The target is a TIGR03086 family protein from Streptomyces.

Target sequence: MPLPGGGTGPRIVDLHLLEAVLHSWDLATATGQDRTGDPDAVQAAVAGWYGNFPDEIRAVTGMFGPSKPAADDAPAADRLAAYFGRTG

Starting minibinder sequence: LRRIYRAAKQNFFNRLDILFKRGGGAVERFVKRFSKDSLNEVKFLEADPKVDPKDAKKLKKMATKLKKAPKKATLKEVKDVFSLMTDIVEKLA

Backbone model:
């Protein structure tokens, strides 16, 4: 049950932050609100996970859907959400 | 790190309040995803020797209840899962 980037303890902390950011994005999408999120939280989630959660790990863990495309100039939260299988 | 988590929680709670005020199918859809994702996080907590097994077990029970009956989920129940998860994770940080 490995996470990309090493052991379980510190990586669980990073994972929970990612989930908080993604779920907040889901809520904004469902209600038609601004999806930007907290800039520092989004940046931390991007730094920790963007581009570093390959399909093999998604299959083994059962987490997230396949990565979706996003425009290169899309806001960071939208790019992160698309990377983790969200559609907006 | 603690300030970033506080900001993320505040953002999540504010938006969650709005979703539950509107109600309807969107609540059920969100709770289904949230509970599944929370149970995935619990798997990592269960495997971590620094995590109190009683905390992981309690969290698993709470998230499972949401997964089994997402139409009946309350705002408080969703907030309680998120808060307990955050509390456990902060002890690891």
């Amino acid at each position: 049950m490995p996470l990309p980037g090493g052991g379980t303890g510190p990586r669980i902390v990073d994972l929970h932050l990612l989930e908080a950011v993604l779920h907040s994005w889901d809520l904004a999408t469902a209600t038609g609100q601004d999806r930007t999120g907290d800039p520092d939280a989004v940046q931390a989630a991007v730094a920790g996970w963007y581009g570093n959660f390959p399909d093999e790990i998604r299959a083994v863990t059962g987490m997230f859907g396949p990565s979706k495309p996003a425009a290169d100039d899309a806001p960071a939260a939208d790019r992160l959400a698309a990377y983790f299988g969200r559609t907006g | 790190l603690r300030r970033i988590y506080r900001a993320a929680k505040q953002n999540f709670f504010n938006r969650l309040d709005i979703l539950f005020k509107r109600g309807g199918g969107a609540v059920e859809r969100f709770v289904k995803r949230f509970s599944k994702d929370s149970l995935n996080e619990v798997k990592f907590l269960e495997a971590d020797p620094k995590v109190d097994p009683k905390d992981a077990k309690k969290l698993k029970k709470m998230a499972t209840k949401l997964k089994k009956a997402p139409k009946k989920a309350t705002l408080k129940e969703v907030k309680d899962v998120f808060s307990l998860m955050t509390d456990i994770v902060e002890k690891l940080a």

All structures and binding effects described here are predicted by computation rather than measured.

What happens if we swap R to L at position 22, in the binder's first helix?

Result: Predicted affinity holds steady, and the parent sequence keeps R22. Leucine gives up a hydrogen bond to the backbone of target T31 but still rests against that residue, suggesting that the bond is dispensable.

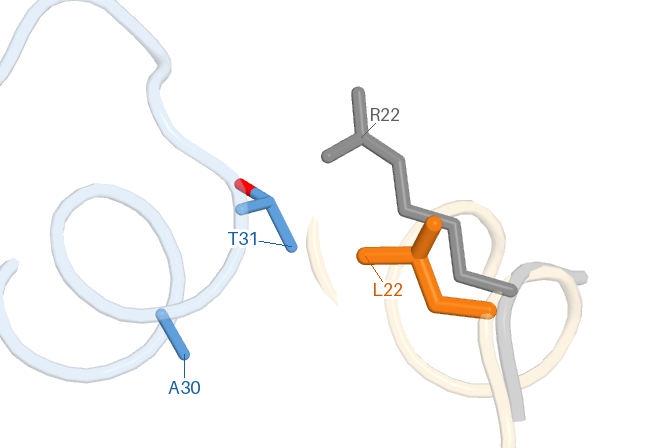
R to L at position 22 near target A30 and T31, with the old side chain gray, the new one orange and target residues blue. Each close-up shows one of several predicted models, with close polar atoms joined by dashes; the text goes by what most predictions agree on, which may be fewer bonds.

How about F to M at position 82, in the fourth helix?

Result: Predicted affinity increases, and M82 enters the parent sequence. Both side chains lie against target H16 and A20. With the partners unchanged, flexible methionine may simply fit there better than a rigid ring.

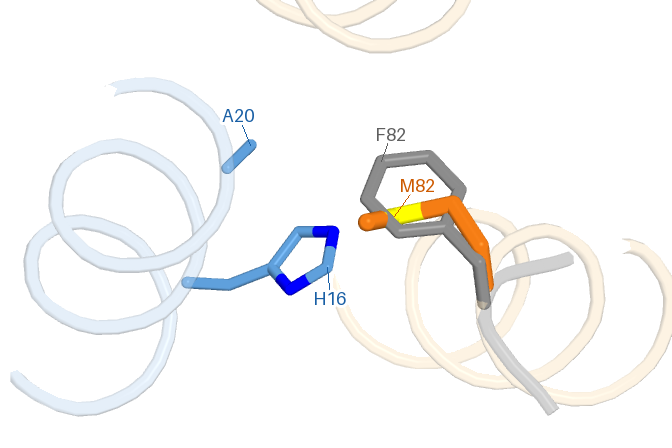
F to M at position 82, beside target H16 and A20.

What if we pair L to Y at position 1, the binder's tip, with R to T at position 22?

Result: Predicted affinity decreases, so neither swap is kept. Tyrosine only grazes target D14, where leucine had no stable partner, and threonine loses arginine's hold on target T31. That loss is a plausible cause, but this round cannot separate the swaps.

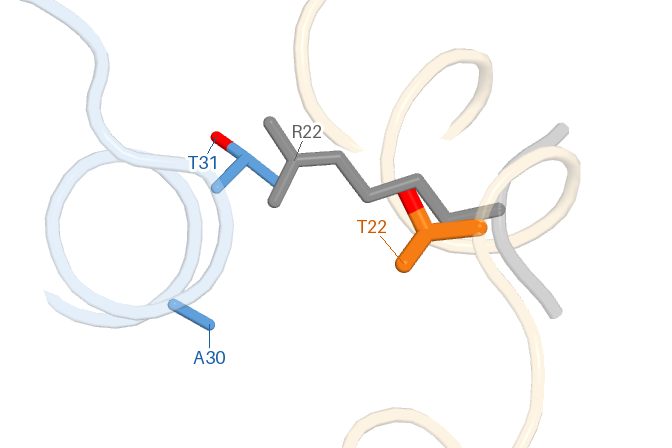
R to T at position 22, with target A30 and T31.

What comes of I to K at position 4 with Y to M at position 5, early in the first helix?

Result: Predicted affinity is about the same, and the parent sequence stands. Lysine keeps isoleucine's contacts with target D40 and A41 but loses L17. Methionine, like tyrosine, meets target V13, H16 and L17, though without the hydrogen bond to the V13 backbone.

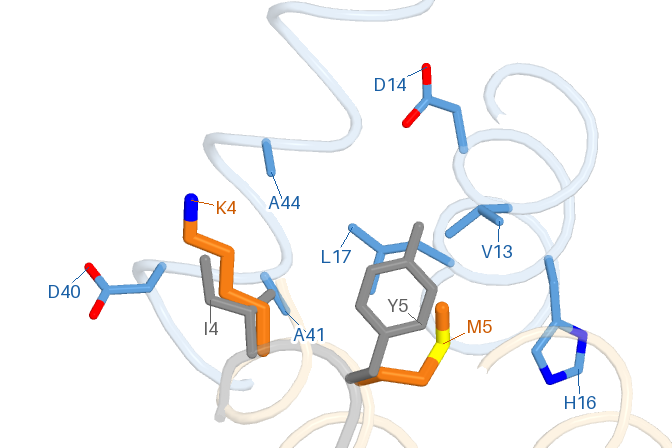
I to K at position 4 and Y to M at position 5, with target V13, H16, L17, D40 and A41.

Does I to V at position 18, further along that helix, make a difference?

Result: There is little change in predicted affinity, so I18 stays. Valine is one carbon smaller yet still reaches target T31 and Q33.

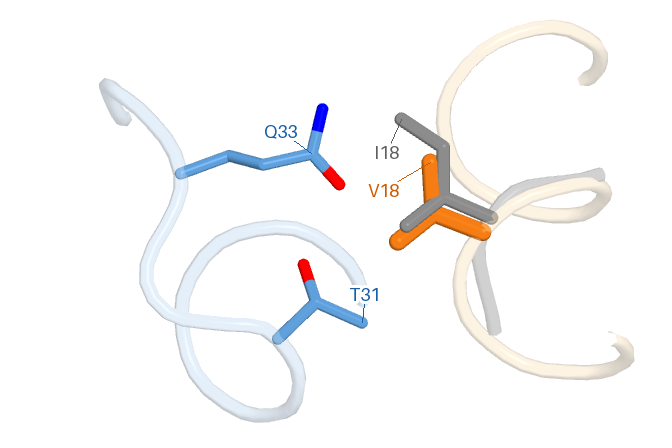
I to V at position 18, beside target T31 and Q33.

What about K to N at position 36, in the second helix, together with M to Q at position 82?

Result: The pair leaves predicted affinity level and is set aside. Asparagine drops lysine's faint contact with target G62, while glutamine touches target H16 and A20 more lightly than methionine. Its similar shape may make it an adequate substitute, although it is not tested alone.

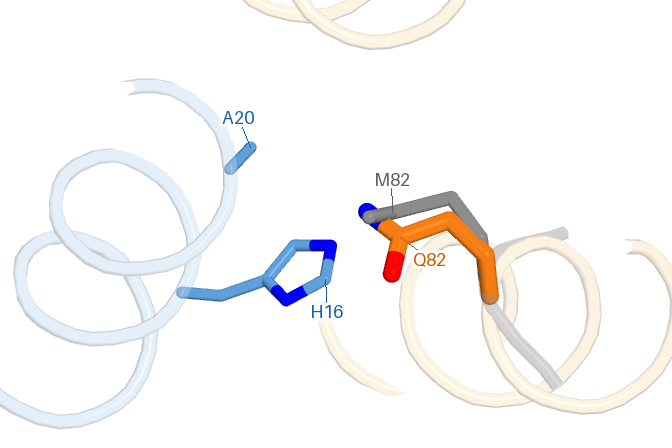
M to Q at position 82, beside target H16 and A20.

How does the binder respond to F to Y at position 12 and M to R at position 85, in the first and fourth helices?

Result: Predicted affinity decreases, and both swaps are dropped. Tyrosine retains target H23 and L27, adding contact with A20 and a hydrogen bond to H23. Arginine retains target H16 and adds a salt bridge to E19. Elsewhere, however, binder E41 loses its hydrogen bond to target H16, and binder R15 and F34 stop packing against target S24 and H23, respectively. New polar contacts may not repay the disturbance they cause.

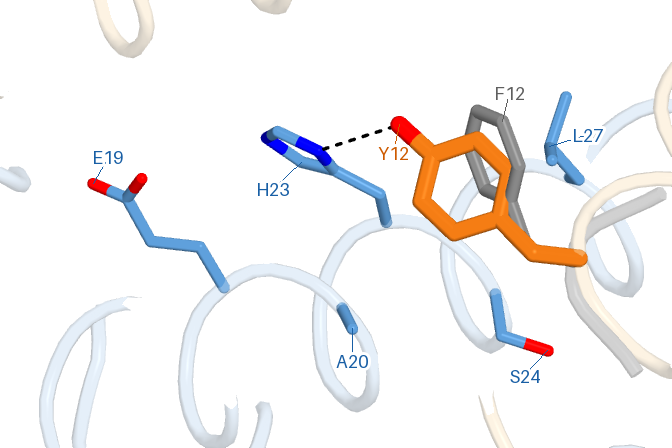
F to Y at position 12, among target A20, H23 and L27.

What would you expect from R to K at position 22?

Result: Predicted affinity hardly moves, and R22 remains. Lysine trades arginine's contacts with target T31 for a hydrogen bond to the neighbouring A30 backbone, apparently an even exchange.

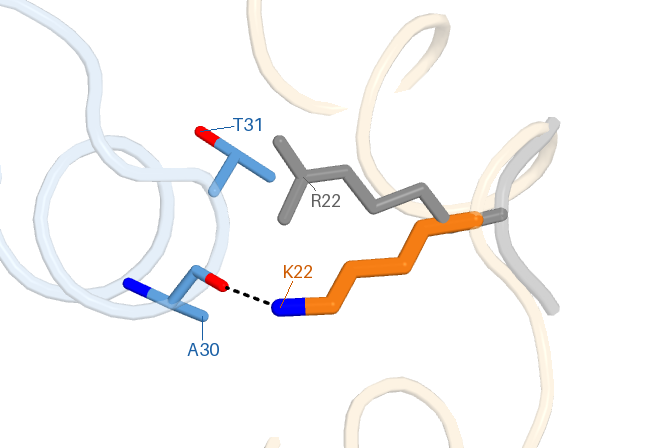
R to K at position 22, near target A30 and T31.

And from F to I at position 30, in the second helix?

Result: With predicted affinity essentially unchanged, the parent sequence keeps F30. Isoleucine holds on to target D26 and L27 and exchanges H23 for A30, so an aromatic ring seems optional here.

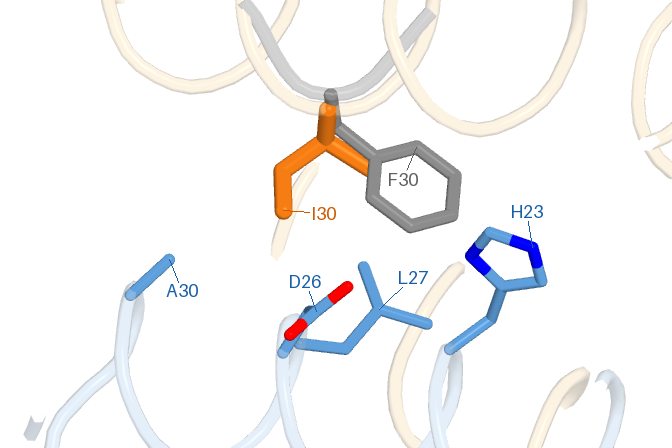
F to I at position 30, with target H23, D26, L27 and A30.

What does R to Y at position 33, one turn along, do?

Result: This swap decreases predicted affinity and is discarded. Both residues lie against target D26 and R86. Tyrosine replaces a close approach of like charges with a hydrogen bond to R86, but sacrifices the salt bridge to D26. That charge pair appears to be worth more.

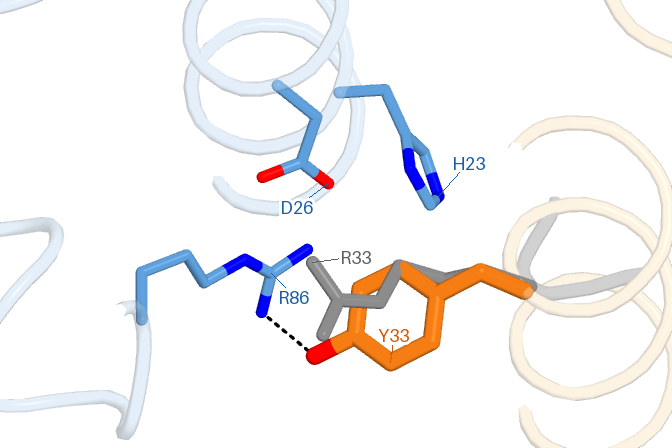
R to Y at position 33, with target H23, D26 and R86.

How does K to R at position 36 fare?

Result: Predicted affinity stays about where it was, and K36 is retained. Lysine only brushes target G62 and arginine finds no lasting partner, so this position probably contributes little.

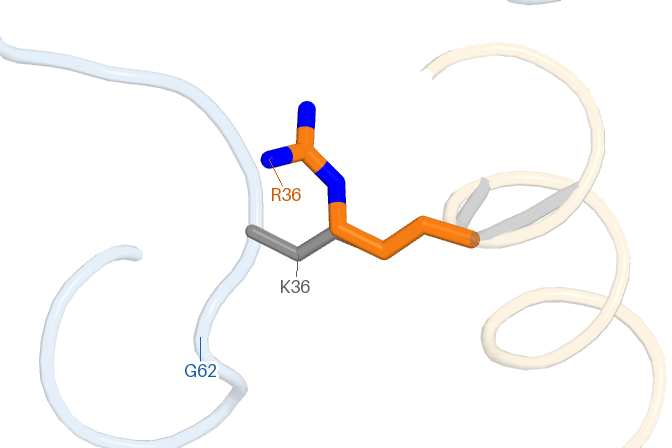
K to R at position 36, shown with target G62.

What happens with M to I at position 82?

Result: Predicted affinity decreases, leaving M82 in place. Isoleucine loses steady contact with target H16 and A20, and binder Y5 shifts its hydrogen bond from target V13 to H16. Branching close to the backbone may suit this site less well than the longer, flexible chains of methionine and glutamine.

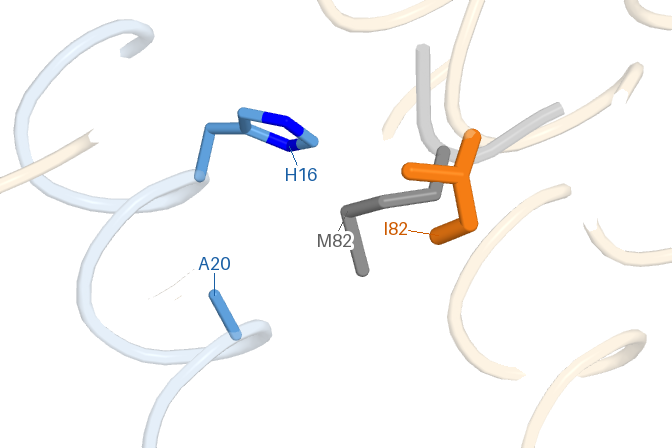
M to I at position 82, shown with target H16 and A20.

What if we swap R to L at position 15, in the first helix?

Result: Predicted affinity increases, and the parent sequence takes the leucine. Arginine's hydrogen bonds to target S24 and the D34 backbone disappear, as does the bond from binder N11 to target S24. Leucine preserves the packing against target S24, L27 and A28 and adds Q33. A likely explanation is that this partly nonpolar patch prefers a hydrophobic side chain to a charge that must shed water.

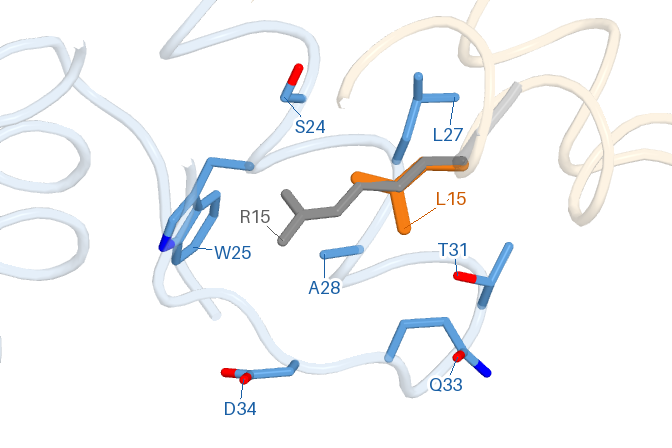
R to L at position 15, among target S24, L27, A28, Q33 and D34.

Where do L to M at position 1 and Y to L at position 5 take us?

Result: Together they increase predicted affinity, and both are carried forward. Methionine settles against target V13 and L17, where the old leucine had no steady contact. Binder L5 keeps target L17 but gives up tyrosine's packing and hydrogen bond with target V13, which binder A93 now touches. Better coverage of this hydrophobic patch may be responsible, though neither swap can be credited alone.

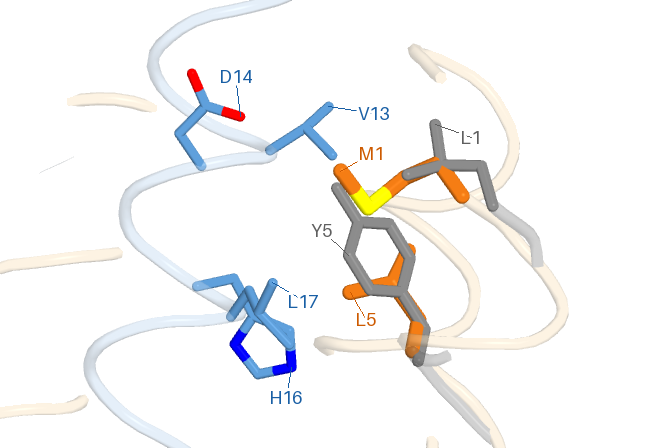
L to M at position 1 and Y to L at position 5, near target V13 and L17.

What is the effect of I to R at position 4?

Result: No clear change in predicted affinity follows, so I4 stays. Arginine retains target L17, D40 and A41, reaches A44 and forms a salt bridge with D40. The contacts do not explain why these additions bring no gain.

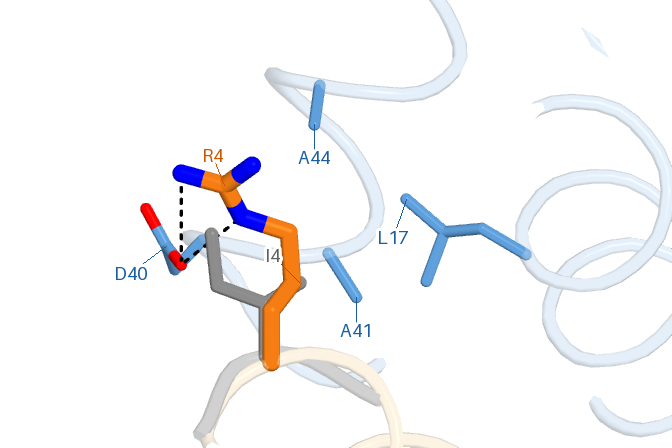
I to R at position 4, with target L17, D40, A41 and A44.

How about I to Q at position 4 with L to V at position 19, both in the first helix?

Result: Predicted affinity is much the same, and neither swap is adopted. Glutamine meets target L17, D40 and A41 as isoleucine does, and valine preserves leucine's contacts with target L27 and T31.

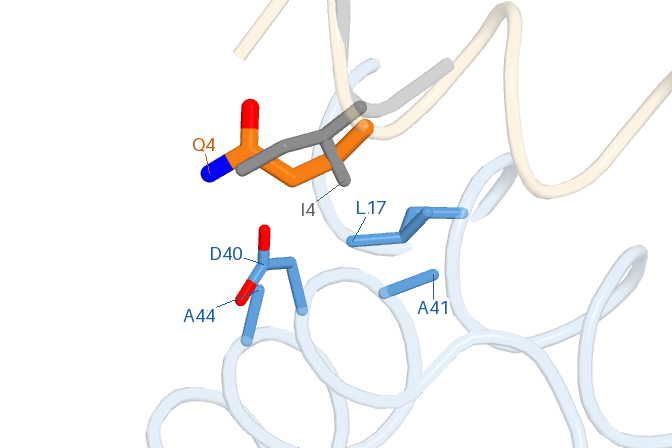
I to Q at position 4, with target L17, D40, A41 and A44.

The best design overall carries L to M at position 1, Y to L at position 5, R to L at position 15 and F to M at position 82. Its predicted affinity is far higher than that of the starting sequence, and its interface is modelled with confidence.

Final sequence: MRRILRAAKQNFFNLLDILFKRGGGAVERFVKRFSKDSLNEVKFLEADPKVDPKDAKKLKKMATKLKKAPKKATLKEVKDVMSLMTDIVEKLA

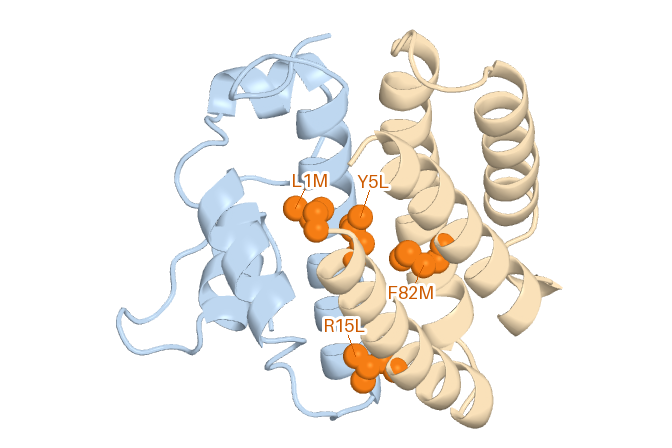
The whole final complex, with the target pale blue, the binder pale orange and side chains that differ from the start as orange spheres.

The predictions favor hydrophobic side chains on two target patches. Binder F12, L15, L16, I18 and L19 cover the stretch from target H23 to Q33, with leucine preferred to arginine at position 15. Binder M1, I4 and L5 cover the area around target V13 and L17. They also favor a flexible, unbranched residue such as methionine at binder position 82, facing target H16 and A20, and arginine at position 33 to pair with target D26. Binder F44, L45 and D48 around target I12, and binder E41, T86 and V89 around target H16, also form part of the modelled interface, though no round tests them.

Binder positions 4, 18, 19, 30 and 36 tolerate the alternatives tried, and position 22 accepts leucine or lysine, both of which still reach the target. The predictions argue against isoleucine or phenylalanine at position 82, tyrosine at position 33, and the binder combinations Y1 with T22 and Y12 with R85. On this target, they tend to reward well-fitted nonpolar packing more than added hydrogen bonds or salt bridges.